# Nanobody design against an ArsR family regulator

The target is an ArsR family transcriptional regulator from Thermofilaceae: MRAGGSYSASDDIEEEFASLVPRRSQGYLRVFVFFVKKYLEDPSQAFSAYAVEKEVASVSRARPILDWLARKGYLKVVEAGPVTYYRLNTEKRIVRLILDLFKQS

The starting nanobody, numbered sequentially rather than by an antibody scheme: QVQLVESGGGLVQAGGSLRLSCGASGTISNILFLGWYRQASGKQRELVASIFKNGDEDYADSVKGRFTISRDNAKNTVYLQMNSLKPEDTAVYYCKATTVSRDGASSYWGQGTQVTVSS

Predicted complex (target, then binder):
């Protein structure tokens, strides 16, 4: 463990999932898990691509990832004015199951 | 920049109804989220019901079918209709709004209104 910082049970779950994802696709997992964790903090949270790029260090260009996750139904667009905002799509059943997994960890 | 004022709380018997209102004032632009949270004594604040700008509504499992959120955009007001109230619904109810701009998102909380449900 070269990078400093404390690990939680939810971070361990994220790293286990990351080990199953090809390297070039890990940004998709990291962004999705970011939204899961933020939703558990407060369901009101929504984020722009700029905010995601600031918060998820491994992701330098968030917009294509966010748009893809929204097209697949993992995120929803909640604002499409001058700045697009995204939130976790809890209408998708697998998202609710994943939330339960992270909530119990 | 945004001020939220809750009203409509009070004492009610189990099985009764209350309607909470939350009026927003100040510089109100691009409200993304309006929601009701509650905090019972000694408990963490929890989301009760919310409505996003795109019309999405969310409810806590414990209130589904009994509580209904609605909004009047012309009055910048959000309502929580609470029916079939139970003693477990006793809490301080808080209104929250989230606004968005080019600089990001900002959240605002009301001061809270007490709801007490007696058996």
């Amino acid at each position: 463990m070269r990078a400093g910082g404390s690990y939680s049970a939810s971070d361990d779950i994220e790293e286990e999932f990351a080990s199953l994802v090809p390297r070039r696709s890990q940004g998709y997992l990291r962004v999705f898990v970011f939204f899961v964790k933020k939703y558990l903090e407060d369901p009101s949270q929504a984020f722009s691509a700029y905010a995601v790029e600031k918060e998820v260090a491994s992701v330098s260009r968030a917009r294509p990832i966010l748009d893809w996750l929204a097209r697949k139904g993992y995120l929803k667009v909640v604002e499409a004015g001058p700045v697009t905002y995204y939130r976790l799509n809890t209408e998708k059943r697998i998202v609710r199951l994943i939330l339960d997994l992270f909530k119990q960890s | 920049q945004v001020q939220l004022v809750e009203s409509g709380g009070g004492l009610v018997q189990a099985g009764g109804s209350l309607r909470l209102s939350c009026g927003a004032s100040g510089t109100i632009s691009n409200i993304l989220f309006l929601g009701w949270y509650r905090q019972a004594s000694g408990k963490q604040r929890e989301l009760v019901a919310s409505i996003f700008k795109n019309g999405d509504e969310d409810y806590a499992d414990s209130v589904k079918g009994r509580f209904t959120i609605s909004r009047d955009n012309a009055k910048n007001t959000v309502y929580l209709q609470m029916n079939s109230l139970k003693p477990e619904d006793t809490a301080v109810y808080y209104c929250k709004a989230t606004t968005v701009s080019r600089d990001g998102a900002s959240s605002y909380w009301g001061q809270g209104t007490q709801v007490t449900v007696s058996s």

All structures and binding effects here were predicted by computer, not measured in a laboratory.

## Step 1: F33→Y and N54→D

The binder's F33, in CDR1, rested against the target's S44, and N54, in CDR2, against the target's V78. As a result of these substitutions, predicted affinity was gained, and the variant became the reference, the design to beat.

Y33 stayed on S44, while D54 formed salt bridges with the target's K76 and R87. A carboxylate suits that basic pair and plausibly helped, though it was not tested alone. The pose also shifted, giving the binder's D58 and T98 hydrogen bonds to the target's Y39 and S44, respectively.

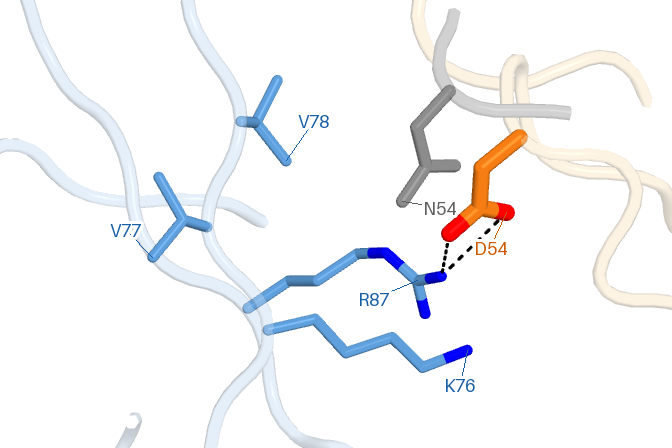
N54→D near the target's K76, V78 and R87, with the old side chain gray, the new one orange and target residues blue. These views use one predicted model apiece and draw its polar contacts as dashes; the description keeps to bonds found in a majority of the models.

## Step 2: D56→Y, R102→S and G104→L

D56 formed salt bridges with the target's K76 and R87, beside its acidic E91. In CDR3, R102 grazed the target's V83 and Y85, and G104 made a backbone hydrogen bond to Y85. The computed takeaway was that binding deteriorated, so the reference stayed.

Y56 packed against R87 and E91, and S102 made a backbone bond to Y85, but L104 found no stable contact. The pose shifted, and both D54 and position 56 lost their salt bridges to K76, a likely cost.

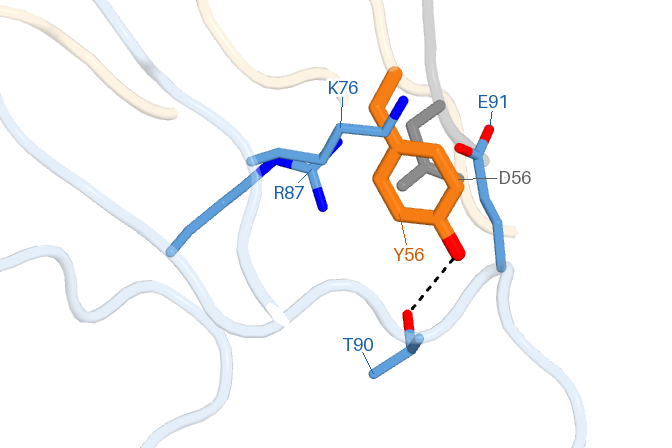
D56→Y with the target's K76, R87, T90 and E91.

## Step 3: L32→H

L32, in CDR1, lay against the target's V78. Applied to this binder, L32→H was predicted to be beneficial, and it was carried forward.

H32 kept the V78 contact and added a hydrogen bond to the backbone of the target's S44, while the binder's Y33 gained packing on the target's P43. Histidine probably fits because its ring offers both a flat face for packing and nitrogens for hydrogen bonding.

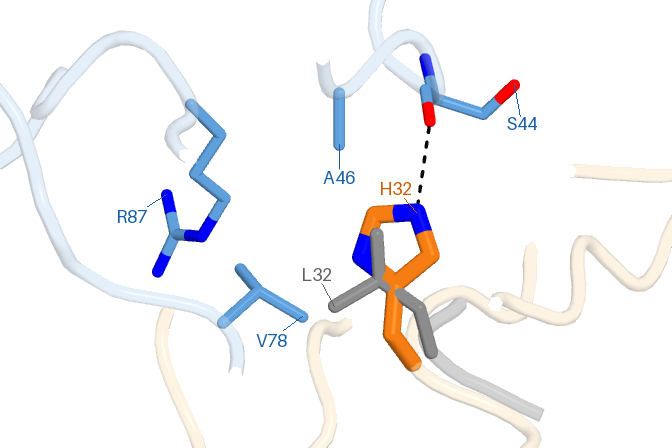
L32→H with the target's S44, A46 and V78.

## Step 4: F52→M, D58→M and S107→Q

F52 packed against the target's R87, D58 hydrogen-bonded to its Y39, and S107 brushed its S44. With these substitutions engineered in, the target was expected to find the binder a far looser partner, and they were dropped.

M52 still touched R87, M58 hardly reached Y39, and Q107 bonded to the target's D42. An aromatic ring may support arginine's flat guanidinium group better than flexible methionine does, although the three effects could not be separated.

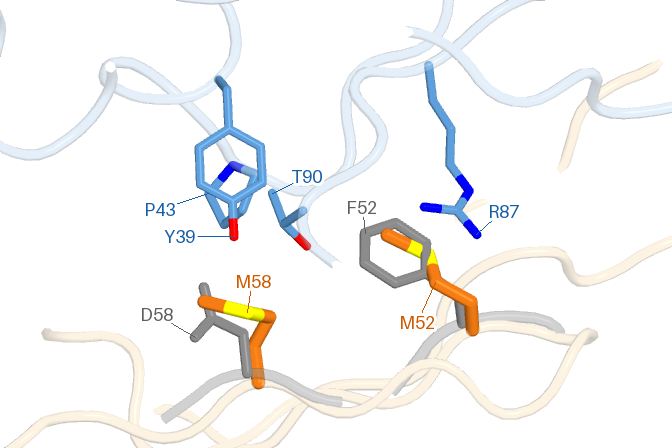
F52→M and D58→M with the target's Y39, R87 and T90.

## Step 5: Y33→P

Y33 covered the target's loop residues P43 and S44. Once proline was in the sequence, predicted affinity was much lower, and the reference kept its tyrosine.

The variant could not be placed reliably on the target. Proline removes both the aromatic ring and a backbone NH, so it may have cost packing and distorted CDR1.

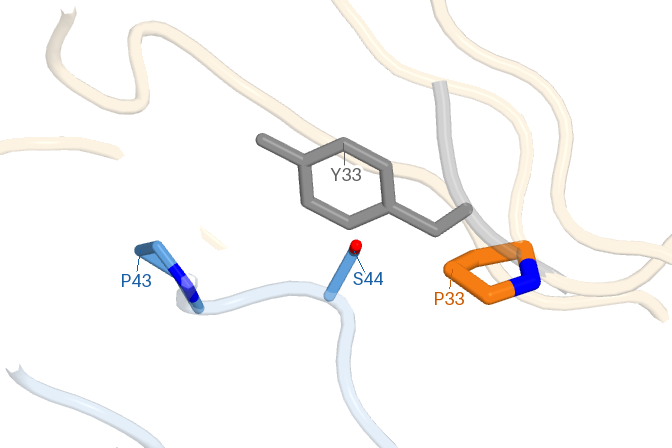
Y33→P with the target's P43 and S44.

## Step 6: D56→S

D56 sat between attraction to the target's K76 and R87 and repulsion from its E91. The D56→S variant was predicted to bind about as strongly, leaving the reference unchanged.

S56 hydrogen-bonded to K76, R87 and E91. A hydroxyl can both donate and accept, and relief from the repulsion may have offset the lost salt bridges.

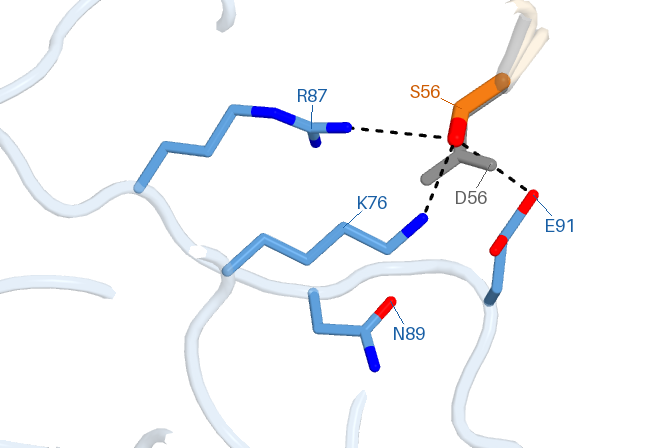
D56→S with the target's K76, R87 and E91.

## Step 7: D54→A, D56→E and S101→Y

Both aspartates paired with the target's K76 and R87, and S101 made a backbone hydrogen bond to its Y85. As a result of these substitutions, much of the predicted affinity was lost, and none was kept.

A54 scarcely reached R87. E56 retained a salt bridge to R87 and bonded to the target's T90, but remained beside E91. Y101 lost the backbone bond. Leaving K76 without an acidic partner probably contributed.

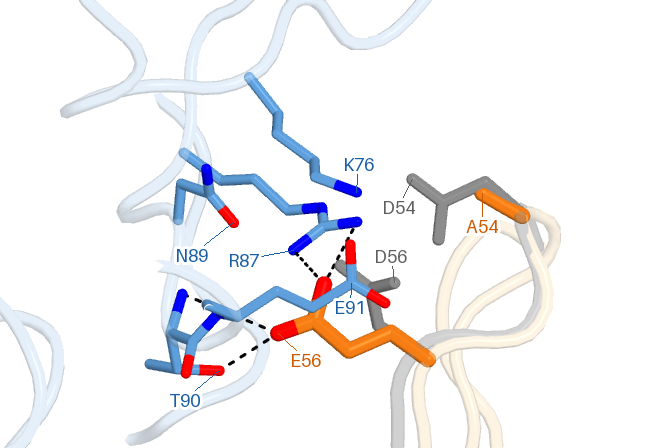
D56→E and D54→A with the target's K76, R87, T90 and E91.

## Step 8: F52→S and S101→A

F52 lay against the target's R87, and S101 held its Y85 through a backbone bond. The modelled takeaway was that binding deteriorated sharply, so the reference stood.

No trustworthy pose emerged. Alanine can in principle keep a backbone bond, whereas serine cannot replace a phenyl ring, which makes F52→S the likelier cause.

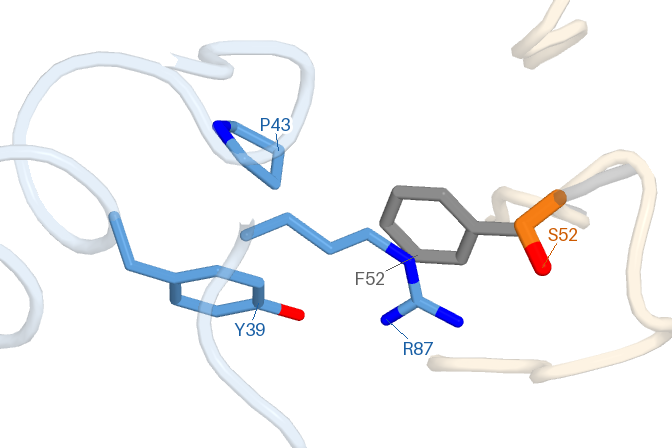
F52→S with the target's Y39, P43 and R87, the variant laid onto the earlier pose.

## Step 9: D58→L

D58 hydrogen-bonded to the target's Y39. Applied alone, D58→L was predicted to be roughly neutral, and it was not adopted.

L58 packed against Y39 instead, while the binder's framework residue L47 lost contact with the target's P43. Tyrosine offers a ring as well as a hydroxyl, so one kind of contact apparently substituted for the other.

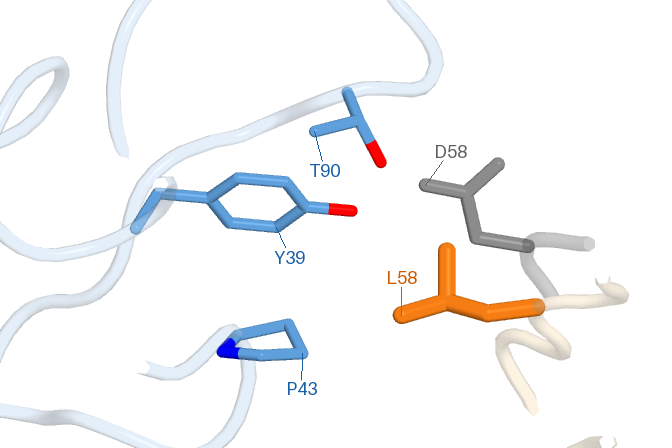
D58→L with the target's Y39, P43 and T90.

## Step 10: S50→I

S50, in CDR2, only skimmed the target's P43. With S50→I engineered in, the target was expected to find the binder a much looser partner, so serine stayed.

I50 packed on P43, and the binder's V100 gained contact with the target's V78. These added contacts do not explain the result, though a branched side chain may crowd this spot.

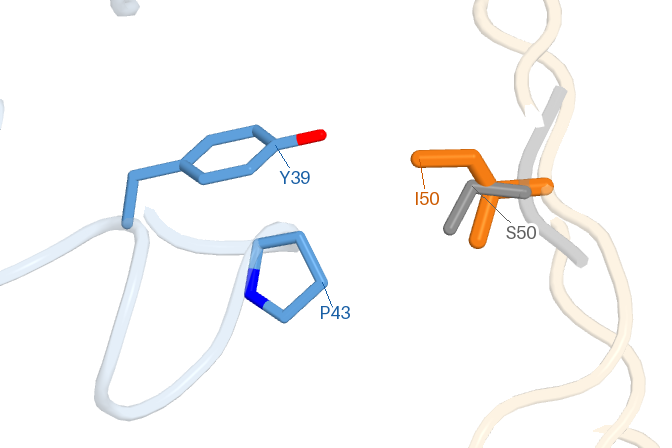
S50→I with the target's Y39 and P43.

## Step 11: Y33→K, T98→Y and G104→R

Y33 packed on the target's P43 and S44, T98 packed against and bonded to S44, and G104 made a backbone bond to the target's Y85. Once these substitutions were in, computed affinity was lower, and they were set aside.

The binder took a different pose. K33 bonded to the backbone of the target's E79, Y98 lay on its V78 and A80, and R104 reached its Q45 and F47, near the like-charged K38. The new contacts apparently did not repay the loss of the old ones.

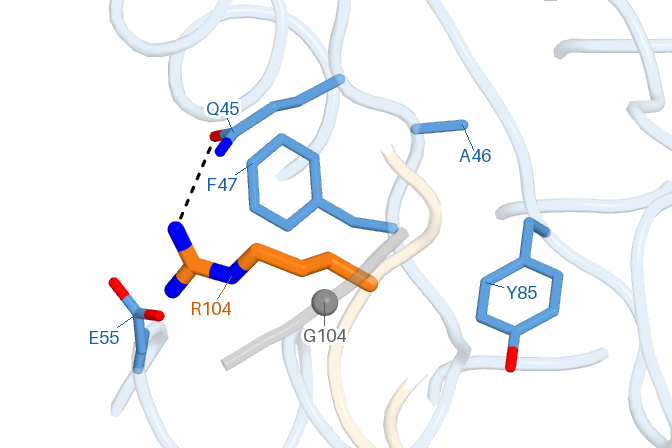
G104→R with the target's Q45, F47 and Y85, the old binder laid onto the new pose.

## Step 12: H32→S, D58→L and R102→W

H32 engaged the target's S44 backbone and V78, D58 bonded to its Y39, and R102 now rested on its P82. The variant was predicted to bind less strongly and did not replace the reference.

S32 lost the backbone bond and hardly met V78, L58 packed on the target's Y39 and P43, and W102 only grazed its V83. Since D58→L alone had been about neutral, suspicion fell on the other two substitutions.

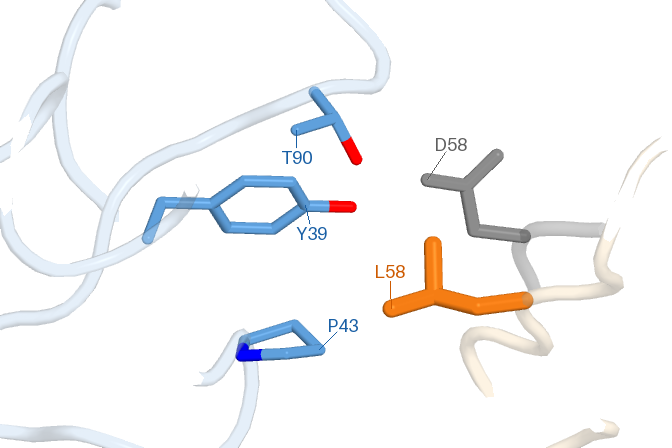
D58→L with the target's Y39, P43 and T90.

## Step 13: D54→Q, D56→K and R102→L

D54 and D56 formed salt bridges with the target's K76 and R87, while R102 touched its P82. As a result of these substitutions, predicted affinity fell steeply, and the reference was retained.

The model found no dependable pose. Removing both acids and introducing a lysine near the target's basic pair plausibly turned attraction into repulsion.

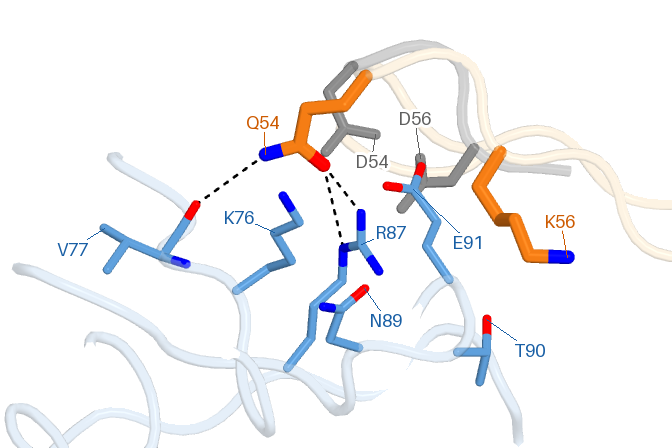
D56→K and D54→Q with the target's K76, R87 and E91.

## Step 14: F52→Q, D54→Q and R102→Y

F52 packed on the target's R87, D54 paired with its K76 and R87, and R102 lay on its P82. The takeaway was that predicted binding deteriorated greatly, so these were discarded.

Both glutamines hydrogen-bonded to R87, Q54 also reached the backbone of the target's V77, and Y102 covered its P82 and V83. Neutral amides seemed to be poor replacements for a ring and a charge, though neither swap was isolated.

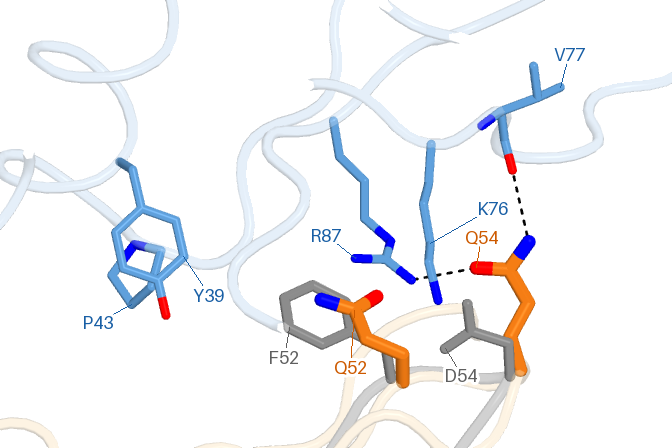
D54→Q and F52→Q with the target's K76, V77 and R87.

## Step 15: T98→H

T98, in CDR3, packed against and hydrogen-bonded to the target's S44. In this binder, T98→H was predicted to be about neutral, and the reference kept threonine.

H98 preserved the packing without the hydrogen bond. That bond may matter little, perhaps because the binder's H32 and K96 also held S44.

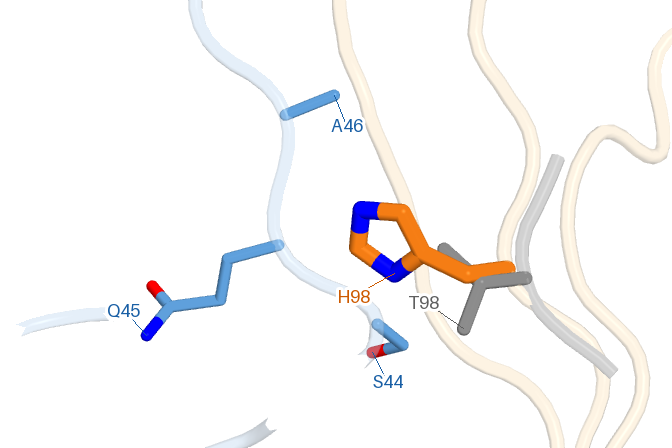
T98→H with the target's S44, Q45 and A46.

## Step 16: D56→S, E57→I and V100→L

D56 paired with the target's K76 and R87, E57 just brushed its E91, and V100 packed on its A80 and Y85. With these substitutions engineered in, the target was expected to find the binder a tighter partner. This became the reference.

S56 bonded to K76, R87 and E91, I57 made no lasting contact, and the binder's D58 gained a bond to the target's T90. L100 spanned the target's A46, V78 and Y85. Because D56→S alone had been about neutral, leucine's longer reach or the removal of another acid near E91 may explain the gain.

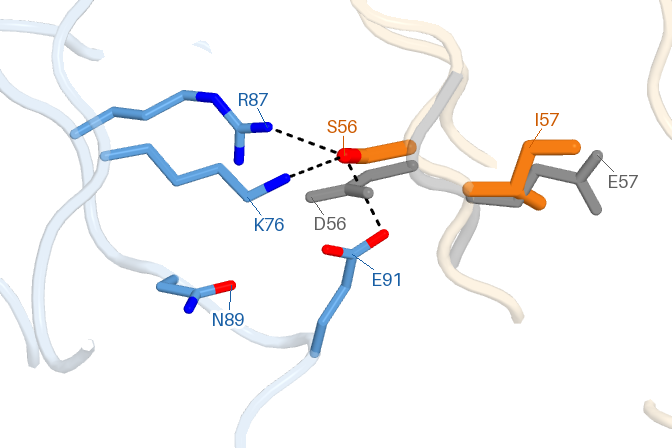
D56→S and E57→I with the target's K76, R87 and E91.

## Step 17: H32→L and F52→E

H32 bonded to the target's S44 backbone and touched its V78, while F52 lay on its R87. Once these substitutions were in, modelled affinity was far lower, and both were rejected.

L32 kept the V78 contact but lost the backbone bond. E52 formed salt bridges with the target's K76 and R87, yet the binder's D54 and S56 lost their bonds to R87. The new acid may have competed with its neighbors, on top of the cost of reversing step 3.

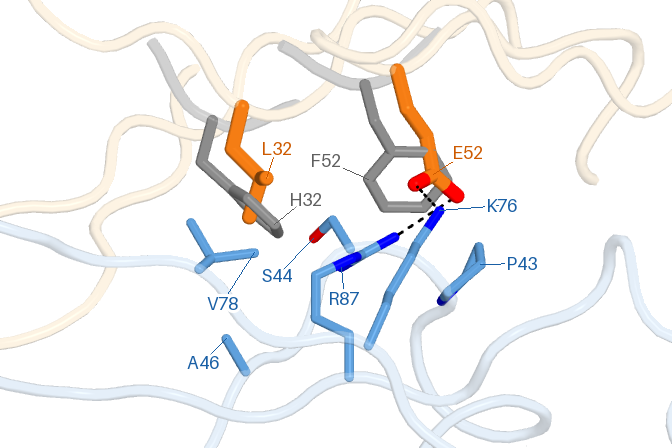
H32→L and F52→E with the target's S44, K76, V78 and R87.

## Step 18: D58→F and S101→W

D58 hydrogen-bonded to the target's Y39 and T90, and S101 made a backbone bond to its Y85. The variant was predicted to bind much less strongly, so the reference held.

W101 kept the backbone bond, but F58 lost the hydrogen bonds and made only glancing contact with Y39. Leucine had been tolerated at 58 in an earlier reference, so the bulk of either new ring may have mattered more than the lost charge.

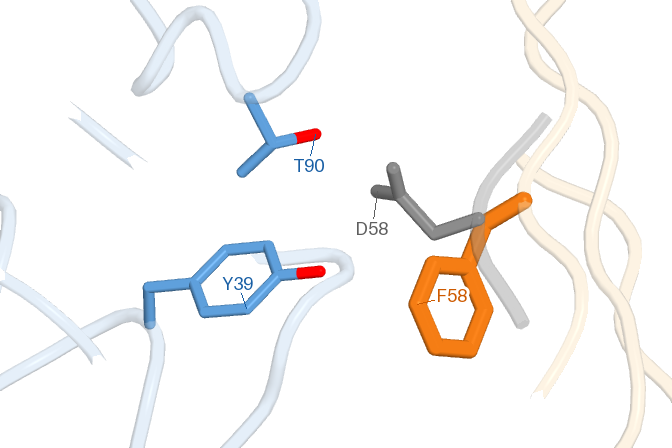
D58→F with the target's Y39 and T90.

## Step 19: S56→Y and L100→M

S56 bonded to the target's K76, R87 and E91, and L100 packed on its A46, V78 and Y85. As a result of these substitutions, a large amount of predicted affinity was lost, and neither was kept.

Y56 engaged the target's T90 and E91 but left the basic pair, while M100 no longer touched V78. Either could have contributed, and tyrosine at 56 had also accompanied a predicted loss in step 2.

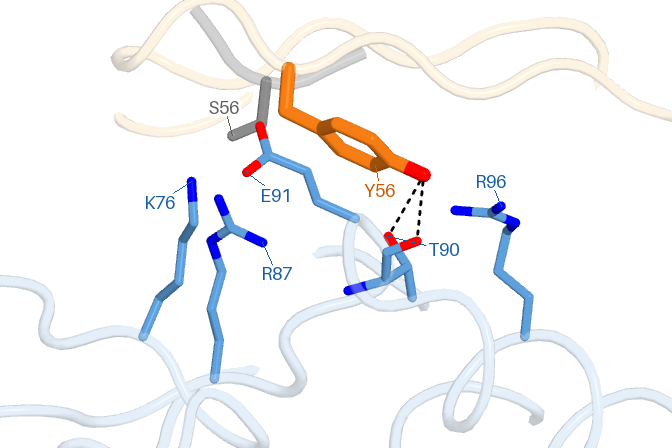
S56→Y with the target's K76, R87, T90 and E91.

## The final design

The best design came from step 16 and carried L32→H, F33→Y, N54→D, D56→S, E57→I and V100→L. It had a confidently modelled interface and was predicted to bind far better than the starting nanobody.

Its sequence: QVQLVESGGGLVQAGGSLRLSCGASGTISNIHYLGWYRQASGKQRELVASIFKDGSIDYADSVKGRFTISRDNAKNTVYLQMNSLKPEDTAVYYCKATTLSRDGASSYWGQGTQVTVSS

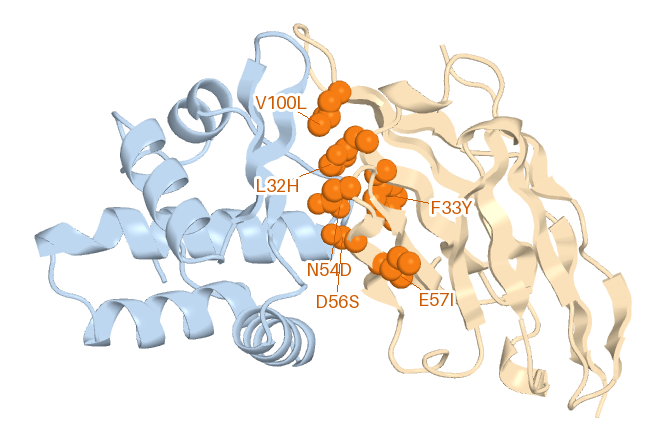
The final complex, with the target pale blue, the binder pale orange and side chains that differ from the start as orange spheres.

## What this target wants

At the target's K76 and R87, the predictions favor an aspartate at binder position 54, a phenylalanine at 52 and a small polar residue at 56, where serine also suits the target's E91. Every variant that replaced D54 or F52 was predicted to be far worse, although each carried other substitutions too.

Around the target's D42, P43 and S44, they favor histidine at binder position 32, an aromatic ring at 33 and the small serine at 50, with K96 supplying a salt bridge to D42. Along the target's V78 and Y85, the preferred design has a hydrophobic leucine at 100 and backbone bonds from S101 and G104. Binder positions 58 and 98 look more forgiving, having tolerated leucine and histidine, respectively.

The clearest things to avoid are proline at 33 and isoleucine at 50, each predicted to be very costly alone. Combined substitutions also argue against tyrosine or lysine at 56, an extra acid at 52 and large rings at 101.